# Antibody substitutions against a Leptospira helix-turn-helix protein

The target is a DNA-binding helix-turn-helix protein from Leptospira: MTHIHQVDISIPGESGKWKENMAIKKETIDRAIERRQHCLDTSESDRLLLIDYIREFVDSKRGNQRLLTNASGVPESRISNLIRGTGRPPGIESIVALAKIIQNLHKE

The starting antibody Fv, numbered sequentially along each chain, is: VH: QVQLQESGPGLVKPSETLSLTCTVSGSSLRDNAIHWVRQPPGKGLEGLGVISIIGDGTYNSALMSRVTISKDNSKSQVSLKMSSLTAADTAVYYCARRGLFGGLDVWGQGTTVTVSS VL: DIQMTQSPSSLSASLGDRVTISCSASQGIDKYLNWYQQKPDGTVKLLIYYASTLQSGVPSRFSGSGSGTDYTLTISSLQPEDIATYYCQQSYSDEITFGGGTKLEIK

Modelled complex:
Amino acid sequence: MTHIHQVDISIPGESGKWKENMAIKKETIDRAIERRQHCLDTSESDRLLLIDYIREFVDSKRGNQRLLTNASGVPESRISNLIRGTGRPPGIESIVALAKIIQNLHKE
Amino acid sequence: QVQLQESGPGLVKPSETLSLTCTVSGSSLRDNAIHWVRQPPGKGLEGLGVISIIGDGTYNSALMSRVTISKDNSKSQVSLKMSSLTAADTAVYYCARRGLFGGLDVWGQGTTVTVSS
Amino acid sequence: DIQMTQSPSSLSASLGDRVTISCSASQGIDKYLNWYQQKPDGTVKLLIYYASTLQSGVPSRFSGSGSGTDYTLTISSLQPEDIATYYCQQSYSDEITFGGGTKLEIK
Repeated sequence: MTHIHQVDISIPGESGKWKENMAIKKETIDRAIERRQHCLDTSESDRLLLIDYIREFVDSKRGNQRLLTNASGVPESRISNLIRGTGRPPGIESIVALAKIIQNLHKE
Repeated sequence: QVQLQESGPGLVKPSETLSLTCTVSGSSLRDNAIHWVRQPPGKGLEGLGVISIIGDGTYNSALMSRVTISKDNSKSQVSLKMSSLTAADTAVYYCARRGLFGGLDVWGQGTTVTVSS
Repeated sequence: DIQMTQSPSSLSASLGDRVTISCSASQGIDKYLNWYQQKPDGTVKLLIYYASTLQSGVPSRFSGSGSGTDYTLTISSLQPEDIATYYCQQSYSDEITFGGGTKLEIK
């Protein structure tokens, strides 16, 4: 993996034979595709699960929404919109970041 | 250990745009909300705004027309832009990490910005 | 926004004295009140967060109390290294605001 240097993918040598002319191995490409496809396949279900986790935290105790707002810097209205499914939906990375904050708050 | 370091020009001209950078090390910027805070000479601390862990900016209401905070998670950098500078914007500028309950638990050393002709 | 009124603006006290600094918010802030120490060289350090919780590494002579609109920072026995300016800050609203500061000097 780390030995691939000075590869010039713009060179078409041995046209169509990417396995023979390129230092990038088919296995490396296959694994990258597989990892990305798995992320695509699970993204919406994980997103919904994590939103449910966030909602459960906010609803479980008075003041928890403010705790989350304060720890994350995310405005209270943005958290409310996320939980209700209104406004611009944040991406999965943002929801993961909020869920991680909640996990840390439980350890406190 | 989380560390913050401000960088940018020390001297800028009136009417220009200030551009400062805060570099965060020791923790992922994806997990940290970052404030900008300034202190004019002989005066107190003034919050300029925050960029949240998810990239939302919230700004000081008196300055919000002139201030933008943005970040690049891959470079671990938070940027402050402030337009239409005047002498009143001369100050020490700090970046600081927002901790539990909104206390700013890690501070940069501060960078002095002088706005002068 | 929430205005923070800090008093006194300056204070002179002797070593070993009990020092009290007050901070008042223009509305209730539900203990979302934090205290900072700024040394003469400009370095800023969080002392107390959420009204009364001591930040890690801060000496136990520092304490905080209060609720609603009124909050207090106390130094139980003033030490030479406590020469600094002290600030309160609310984190109740999305826009944080600071008190005007209290400059503490030793007689």

Every structure and binding outcome here is predicted, not measured.

## Light-chain S to T at position 91

Suppose this substitution enters the starting design. What happens to binding? It is predicted to improve, and the mutant becomes the incumbent. T91 keeps serine's backbone hydrogen bond to target N70 and adds one through its side chain, whose branching may steady the hydroxyl. Heavy-chain F101 also shifts from target L67 to L105 and E108.

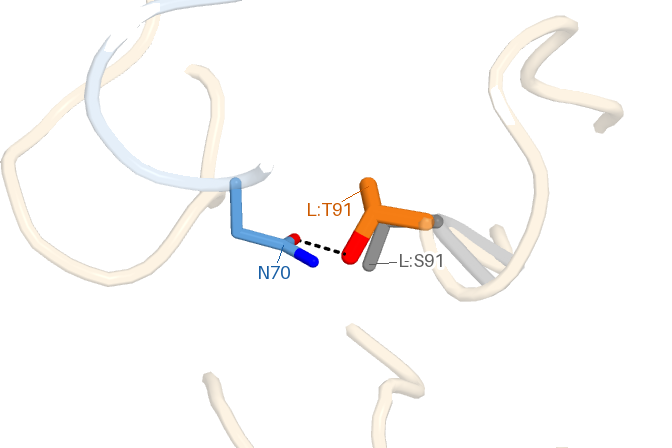
Light-chain S to T at position 91 beside N70, with the old side chain gray, the new one orange and target residues blue. Only one of the repeated predictions is pictured each time, with dashes for its possible hydrogen bonds; the text follows the consensus of the predictions, so the two can differ.

## Heavy-chain I to S at position 53

Is this mutant a poorer binder than the incumbent? Yes, far poorer in prediction, with no reliable placement on the target. I53 lies against target S72, A97 and L98 and shares a backbone hydrogen bond with S72. Small, polar serine probably cannot replace this hydrophobic anchor.

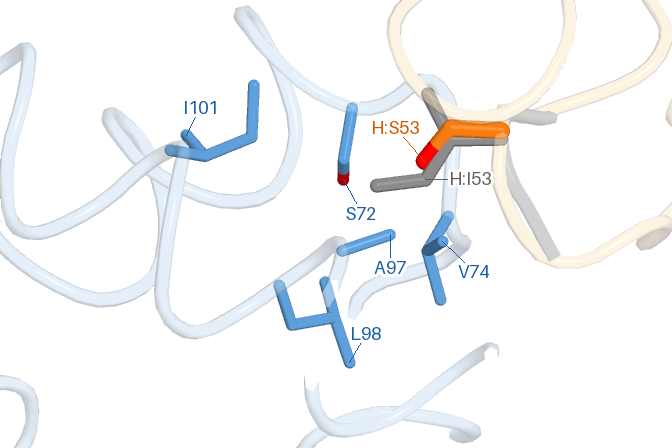
Heavy-chain I to S at position 53, laid onto the earlier pose, near S72, A97, L98 and I101.

## Heavy-chain F to R at position 101, light-chain E to K at position 95

Would you expect this pair to loosen the binder's hold? No, the modelled hold tightens, and both substitutions are carried forward. R101 keeps phenylalanine's contact with target L105 and turns the E108 contact into a salt bridge. Light-chain position 95 has no lasting contact before or after. The bridge is a plausible cause, but this mutant cannot separate the substitutions.

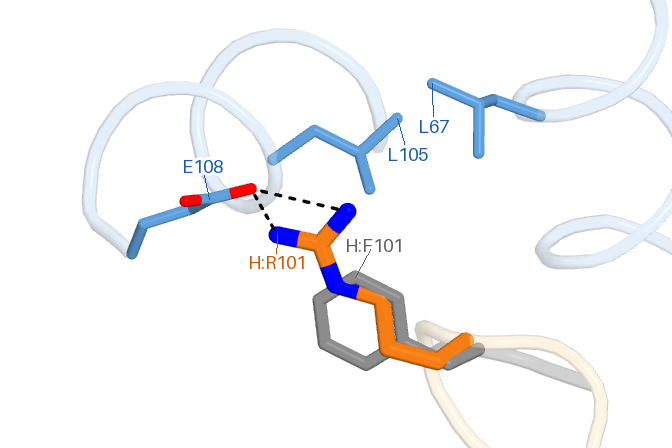
Heavy-chain F to R at position 101, with L67, L105 and E108.

## Light-chain Y to T at position 32

Tighter or looser after this substitution? Looser, by prediction. Tyrosine rests against target R66 and N70, whereas threonine, apparently too short, only grazes N70. Light-chain T91 also loses its hydrogen bonds to N70.

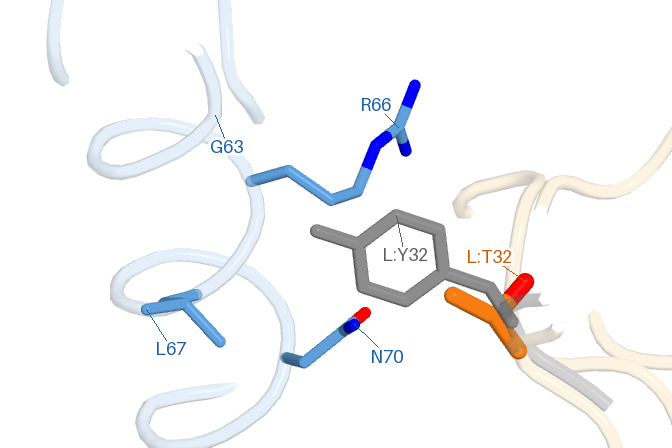
Light-chain Y to T at position 32, near R66 and N70.

## Light-chain T to N at position 91

Can you tell whether this damages the interface? Yes, predicted binding suffers. Threonine's hydrogen bonds to target N70 disappear, and asparagine merely brushes R66 and N70. Polarity alone seems insufficient without the right geometry.

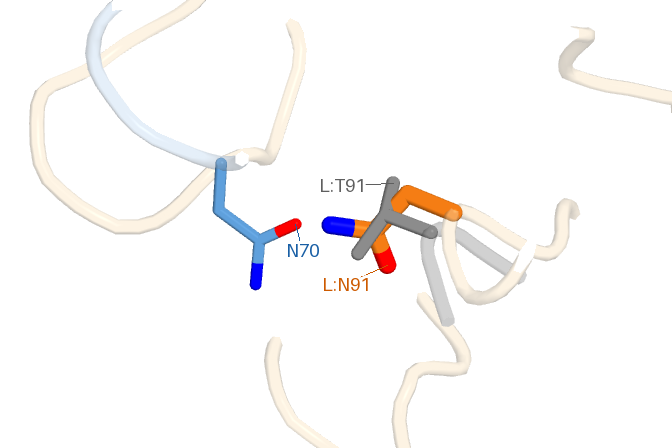
Light-chain T to N at position 91, beside N70.

## Heavy-chain S to R at position 52

Suppose arginine goes here. What happens to binding? It is predicted to weaken greatly, and no dependable bound arrangement emerges. Serine sits against target loop residues G73 and V74, where a long, charged side chain probably finds no room.

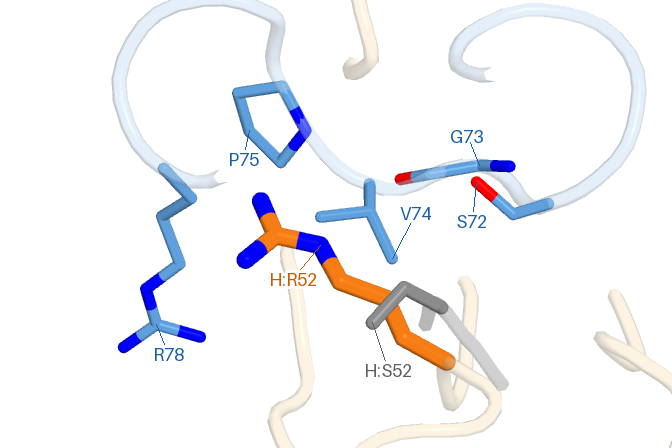
Heavy-chain S to R at position 52, near G73, V74 and R78.

## Heavy-chain G to N at position 102

Is this mutant a poorer binder? Yes, it is computed to be poorer. Glycine scarcely meets target N70. Asparagine presses against it, but light-chain T91 loses its side-chain hydrogen bond there, suggesting that the added bulk displaces a better interaction.

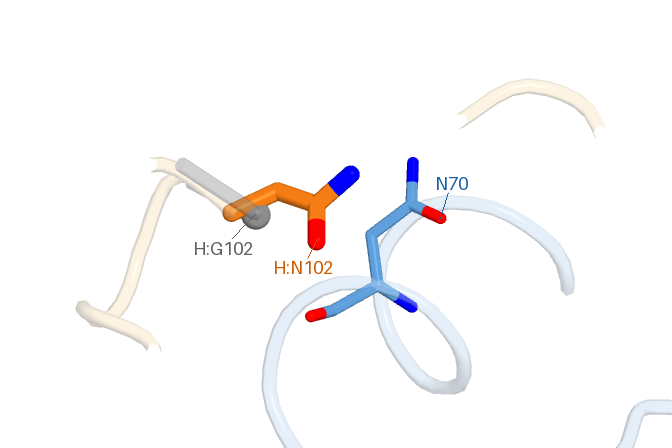
Heavy-chain G to N at position 102, beside N70.

## Heavy-chain S to N at position 52

Would you expect this to loosen the hold? No, the predicted hold is about the same, and the incumbent stays. Asparagine keeps the contacts with target G73 and V74 and hydrogen-bonds to G73's backbone. Losses elsewhere, including light-chain T91's backbone bond to target N70, may offset that gain.

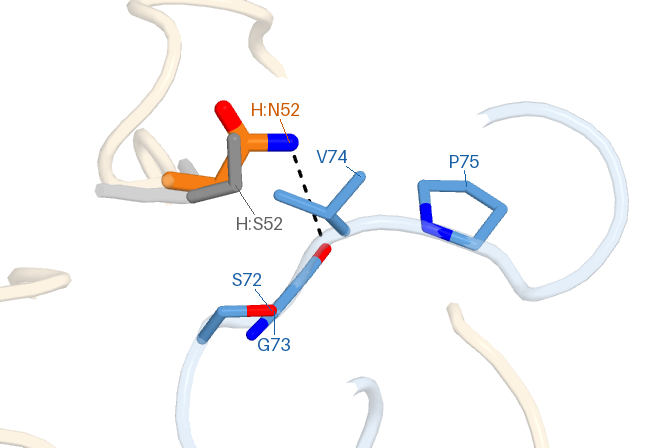
Heavy-chain S to N at position 52, near G73 and V74.

## Light-chain Y to E at position 32

Tighter or looser? Neither, really, in prediction, so tyrosine stays. Glutamate replaces the ring's contacts with a salt bridge to target R66 and a hydrogen bond to N70, while light-chain T91 loses its bonds to N70. Unlike threonine, it still engages both target residues, which may explain the even trade.

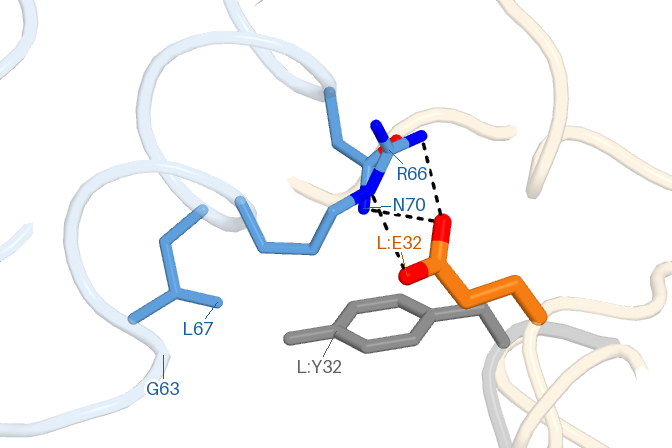
Light-chain Y to E at position 32, near R66 and N70.

## Heavy-chain S to P at position 52

Can you tell whether proline damages the interface? Yes, predicted binding suffers badly. Contacts with target G73 and V74 survive, but heavy-chain D56 loses its salt bridge to target R78, and both it and light-chain D94 leave target P75. Proline's rigid backbone may distort the binder's CDR-H2 loop.

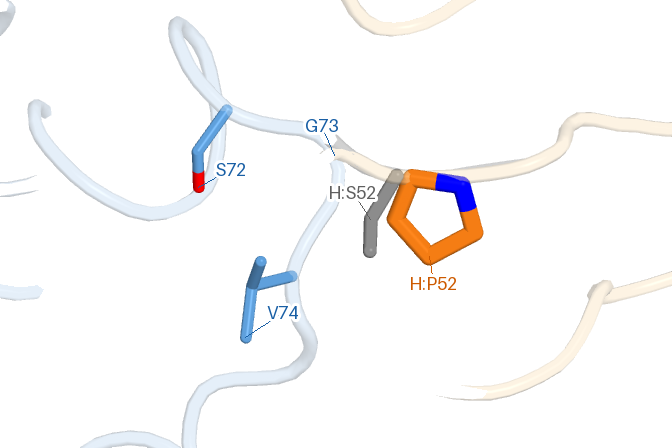
Heavy-chain S to P at position 52, with S72, G73 and V74.

## Heavy-chain R to Y at position 101

Suppose tyrosine takes this place. What happens to binding? It is expected to weaken. The ring still touches target L105, but the salt bridge to E108 is gone. This supports a role for arginine's charge in the earlier paired gain.

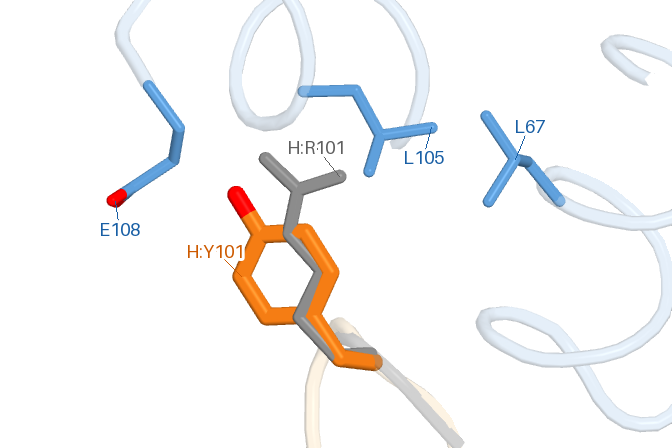
Heavy-chain R to Y at position 101, near L105 and E108.

## Heavy-chain T to P at position 58

Is this mutant a poorer binder? Yes, as modelled. Either residue only skims target P75, so direct contacts do not explain the loss. The effect may be indirect, since heavy-chain D56 leaves P75 and light-chain D94 loses its hydrogen bond to target E76's backbone.

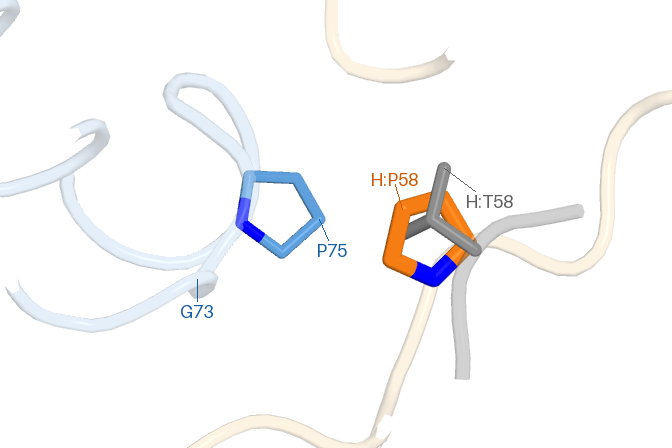
Heavy-chain T to P at position 58, with G73 and P75.

## Heavy-chain R to H at position 98, light-chain D to K at position 94

Would you expect this pair to loosen the hold? Yes, the predicted hold loosens sharply. Arginine hydrogen-bonds to the backbone of target T69 and N70, while histidine keeps only the N70 bond. Lysine gives up aspartate's contacts with target P75 and E76, and may be repelled by target R66. Neither substitution can be blamed alone.

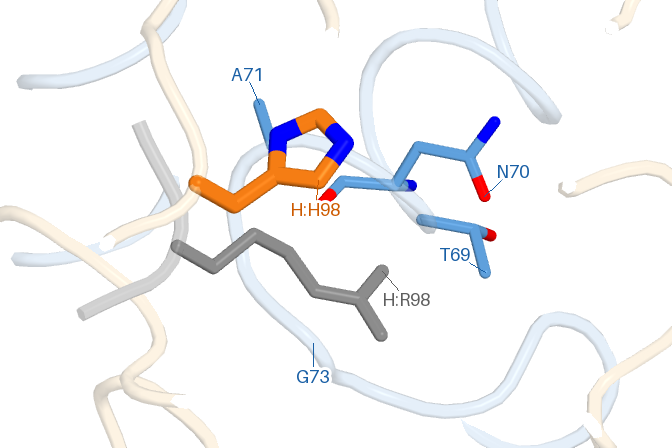
Heavy-chain R to H at position 98, near T69 and N70.

## Light-chain D to E at position 94

Tighter or looser? Predicted binding hardly changes, and aspartate stays. The longer glutamate keeps the contact with target P75 and reaches G73, perhaps compensating for the lost hydrogen bond to E76's backbone.

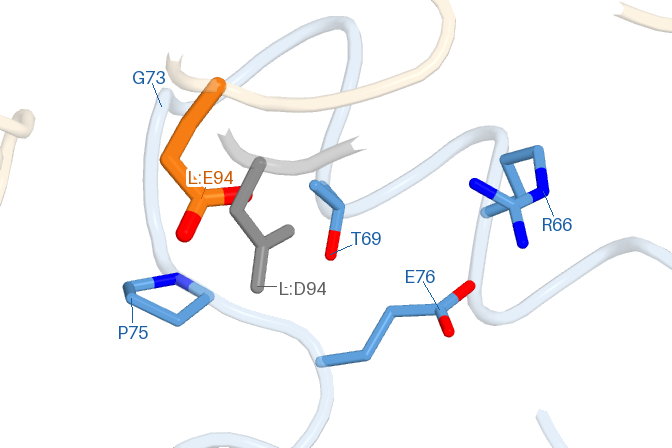
Light-chain D to E at position 94, near G73, P75 and E76.

## Heavy-chain R to Q at position 98

Can you tell whether this damages the interface? No, predicted binding benefits, and the mutant becomes the incumbent. Glutamine preserves the hydrogen bonds to the backbone of target T69 and N70, so charge appears unnecessary. Its smaller size may let the loop settle, as heavy-chain G102 gains a backbone-to-backbone bond with N70.

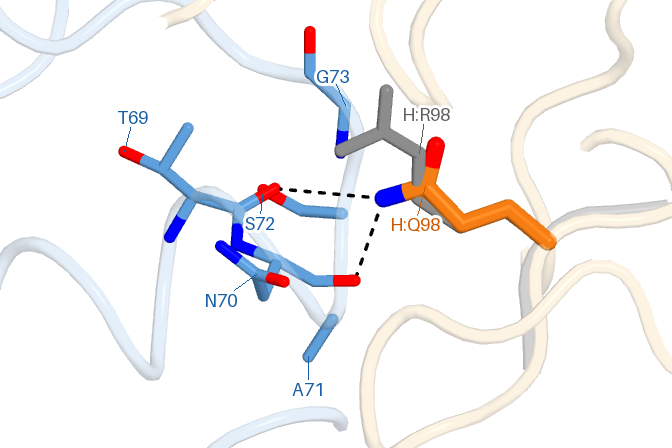
Heavy-chain R to Q at position 98, near T69 and N70.

## Light-chain D to E at position 94, alongside heavy-chain Q98

Suppose this substitution enters the new incumbent. What happens to binding? Little change is predicted, and aspartate stays. D94 now forms a salt bridge with target R66 as well as its bond to E76's backbone. Glutamate loses these and approaches E76's like charge, though it still touches P75. The contacts do not explain why this costs so little.

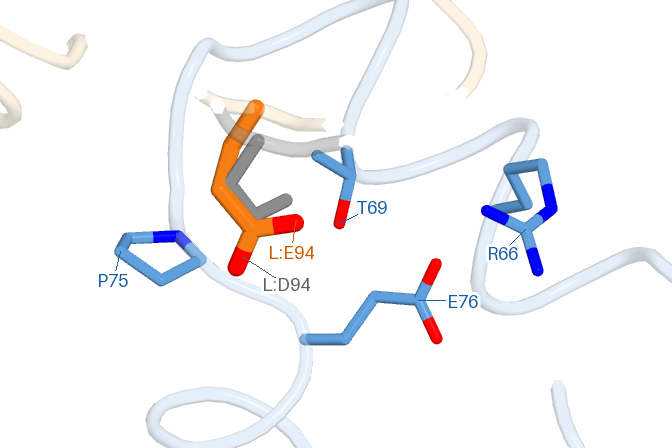
Light-chain D to E at position 94, with R66, P75 and E76.

## Heavy-chain D to V at position 56, light-chain T to V at position 91

Is this mutant a poorer binder? Yes, by prediction. V56 still touches target P75 and R78 but cannot form aspartate's salt bridge with R78. V91 keeps the backbone bond to target N70 and adds one to R66, but lacks threonine's hydrogen-bonding hydroxyl. Either polar loss could be responsible.

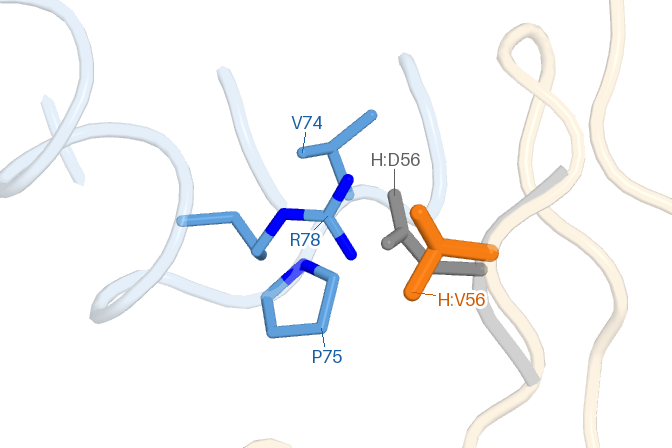
Heavy-chain D to V at position 56, with V74, P75 and R78.

## The resulting design

The best design carries heavy-chain Q98 and R101 with light-chain T91 and K95. It is predicted to bind far better than the start, through a confidently modelled interface.

Its sequence is: VH: QVQLQESGPGLVKPSETLSLTCTVSGSSLRDNAIHWVRQPPGKGLEGLGVISIIGDGTYNSALMSRVTISKDNSKSQVSLKMSSLTAADTAVYYCARQGLRGGLDVWGQGTTVTVSS VL: DIQMTQSPSSLSASLGDRVTISCSASQGIDKYLNWYQQKPDGTVKLLIYYASTLQSGVPSRFSGSGSGTDYTLTISSLQPEDIATYYCQQTYSDKITFGGGTKLEIK

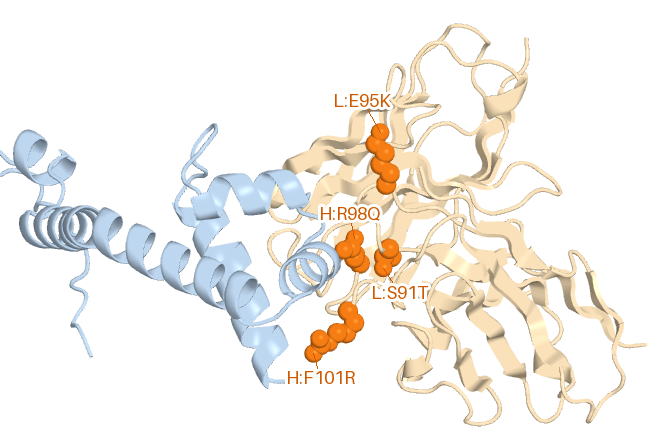
The whole final complex, target pale blue and binder pale orange, with side chains that differ from the start as orange spheres.

## What this target wants

The predictions favor a hydrophobic anchor, heavy-chain I53, against target A97, L98 and I101, with a compact polar neighbor, S or N, at position 52.

Around target N70, they favor well-placed hydrogen bonds from light-chain T91 and heavy-chain Q98 and G102. Light-chain position 32 needs to reach target R66 and N70, as Y or E does.

Complementary charges complete the modelled interface: heavy-chain R101 with target E108, heavy-chain D56 with target R78, and light-chain D94 with target R66, although E serves about equally at 94.

On the heavy chain, the predictions discourage serine at 53, arginine at 52, proline at 52 or 58, tyrosine at 101 and added bulk at 102. On the light chain, they discourage threonine at 32 and asparagine at 91. More contact is not enough if it disturbs the bonds around target N70.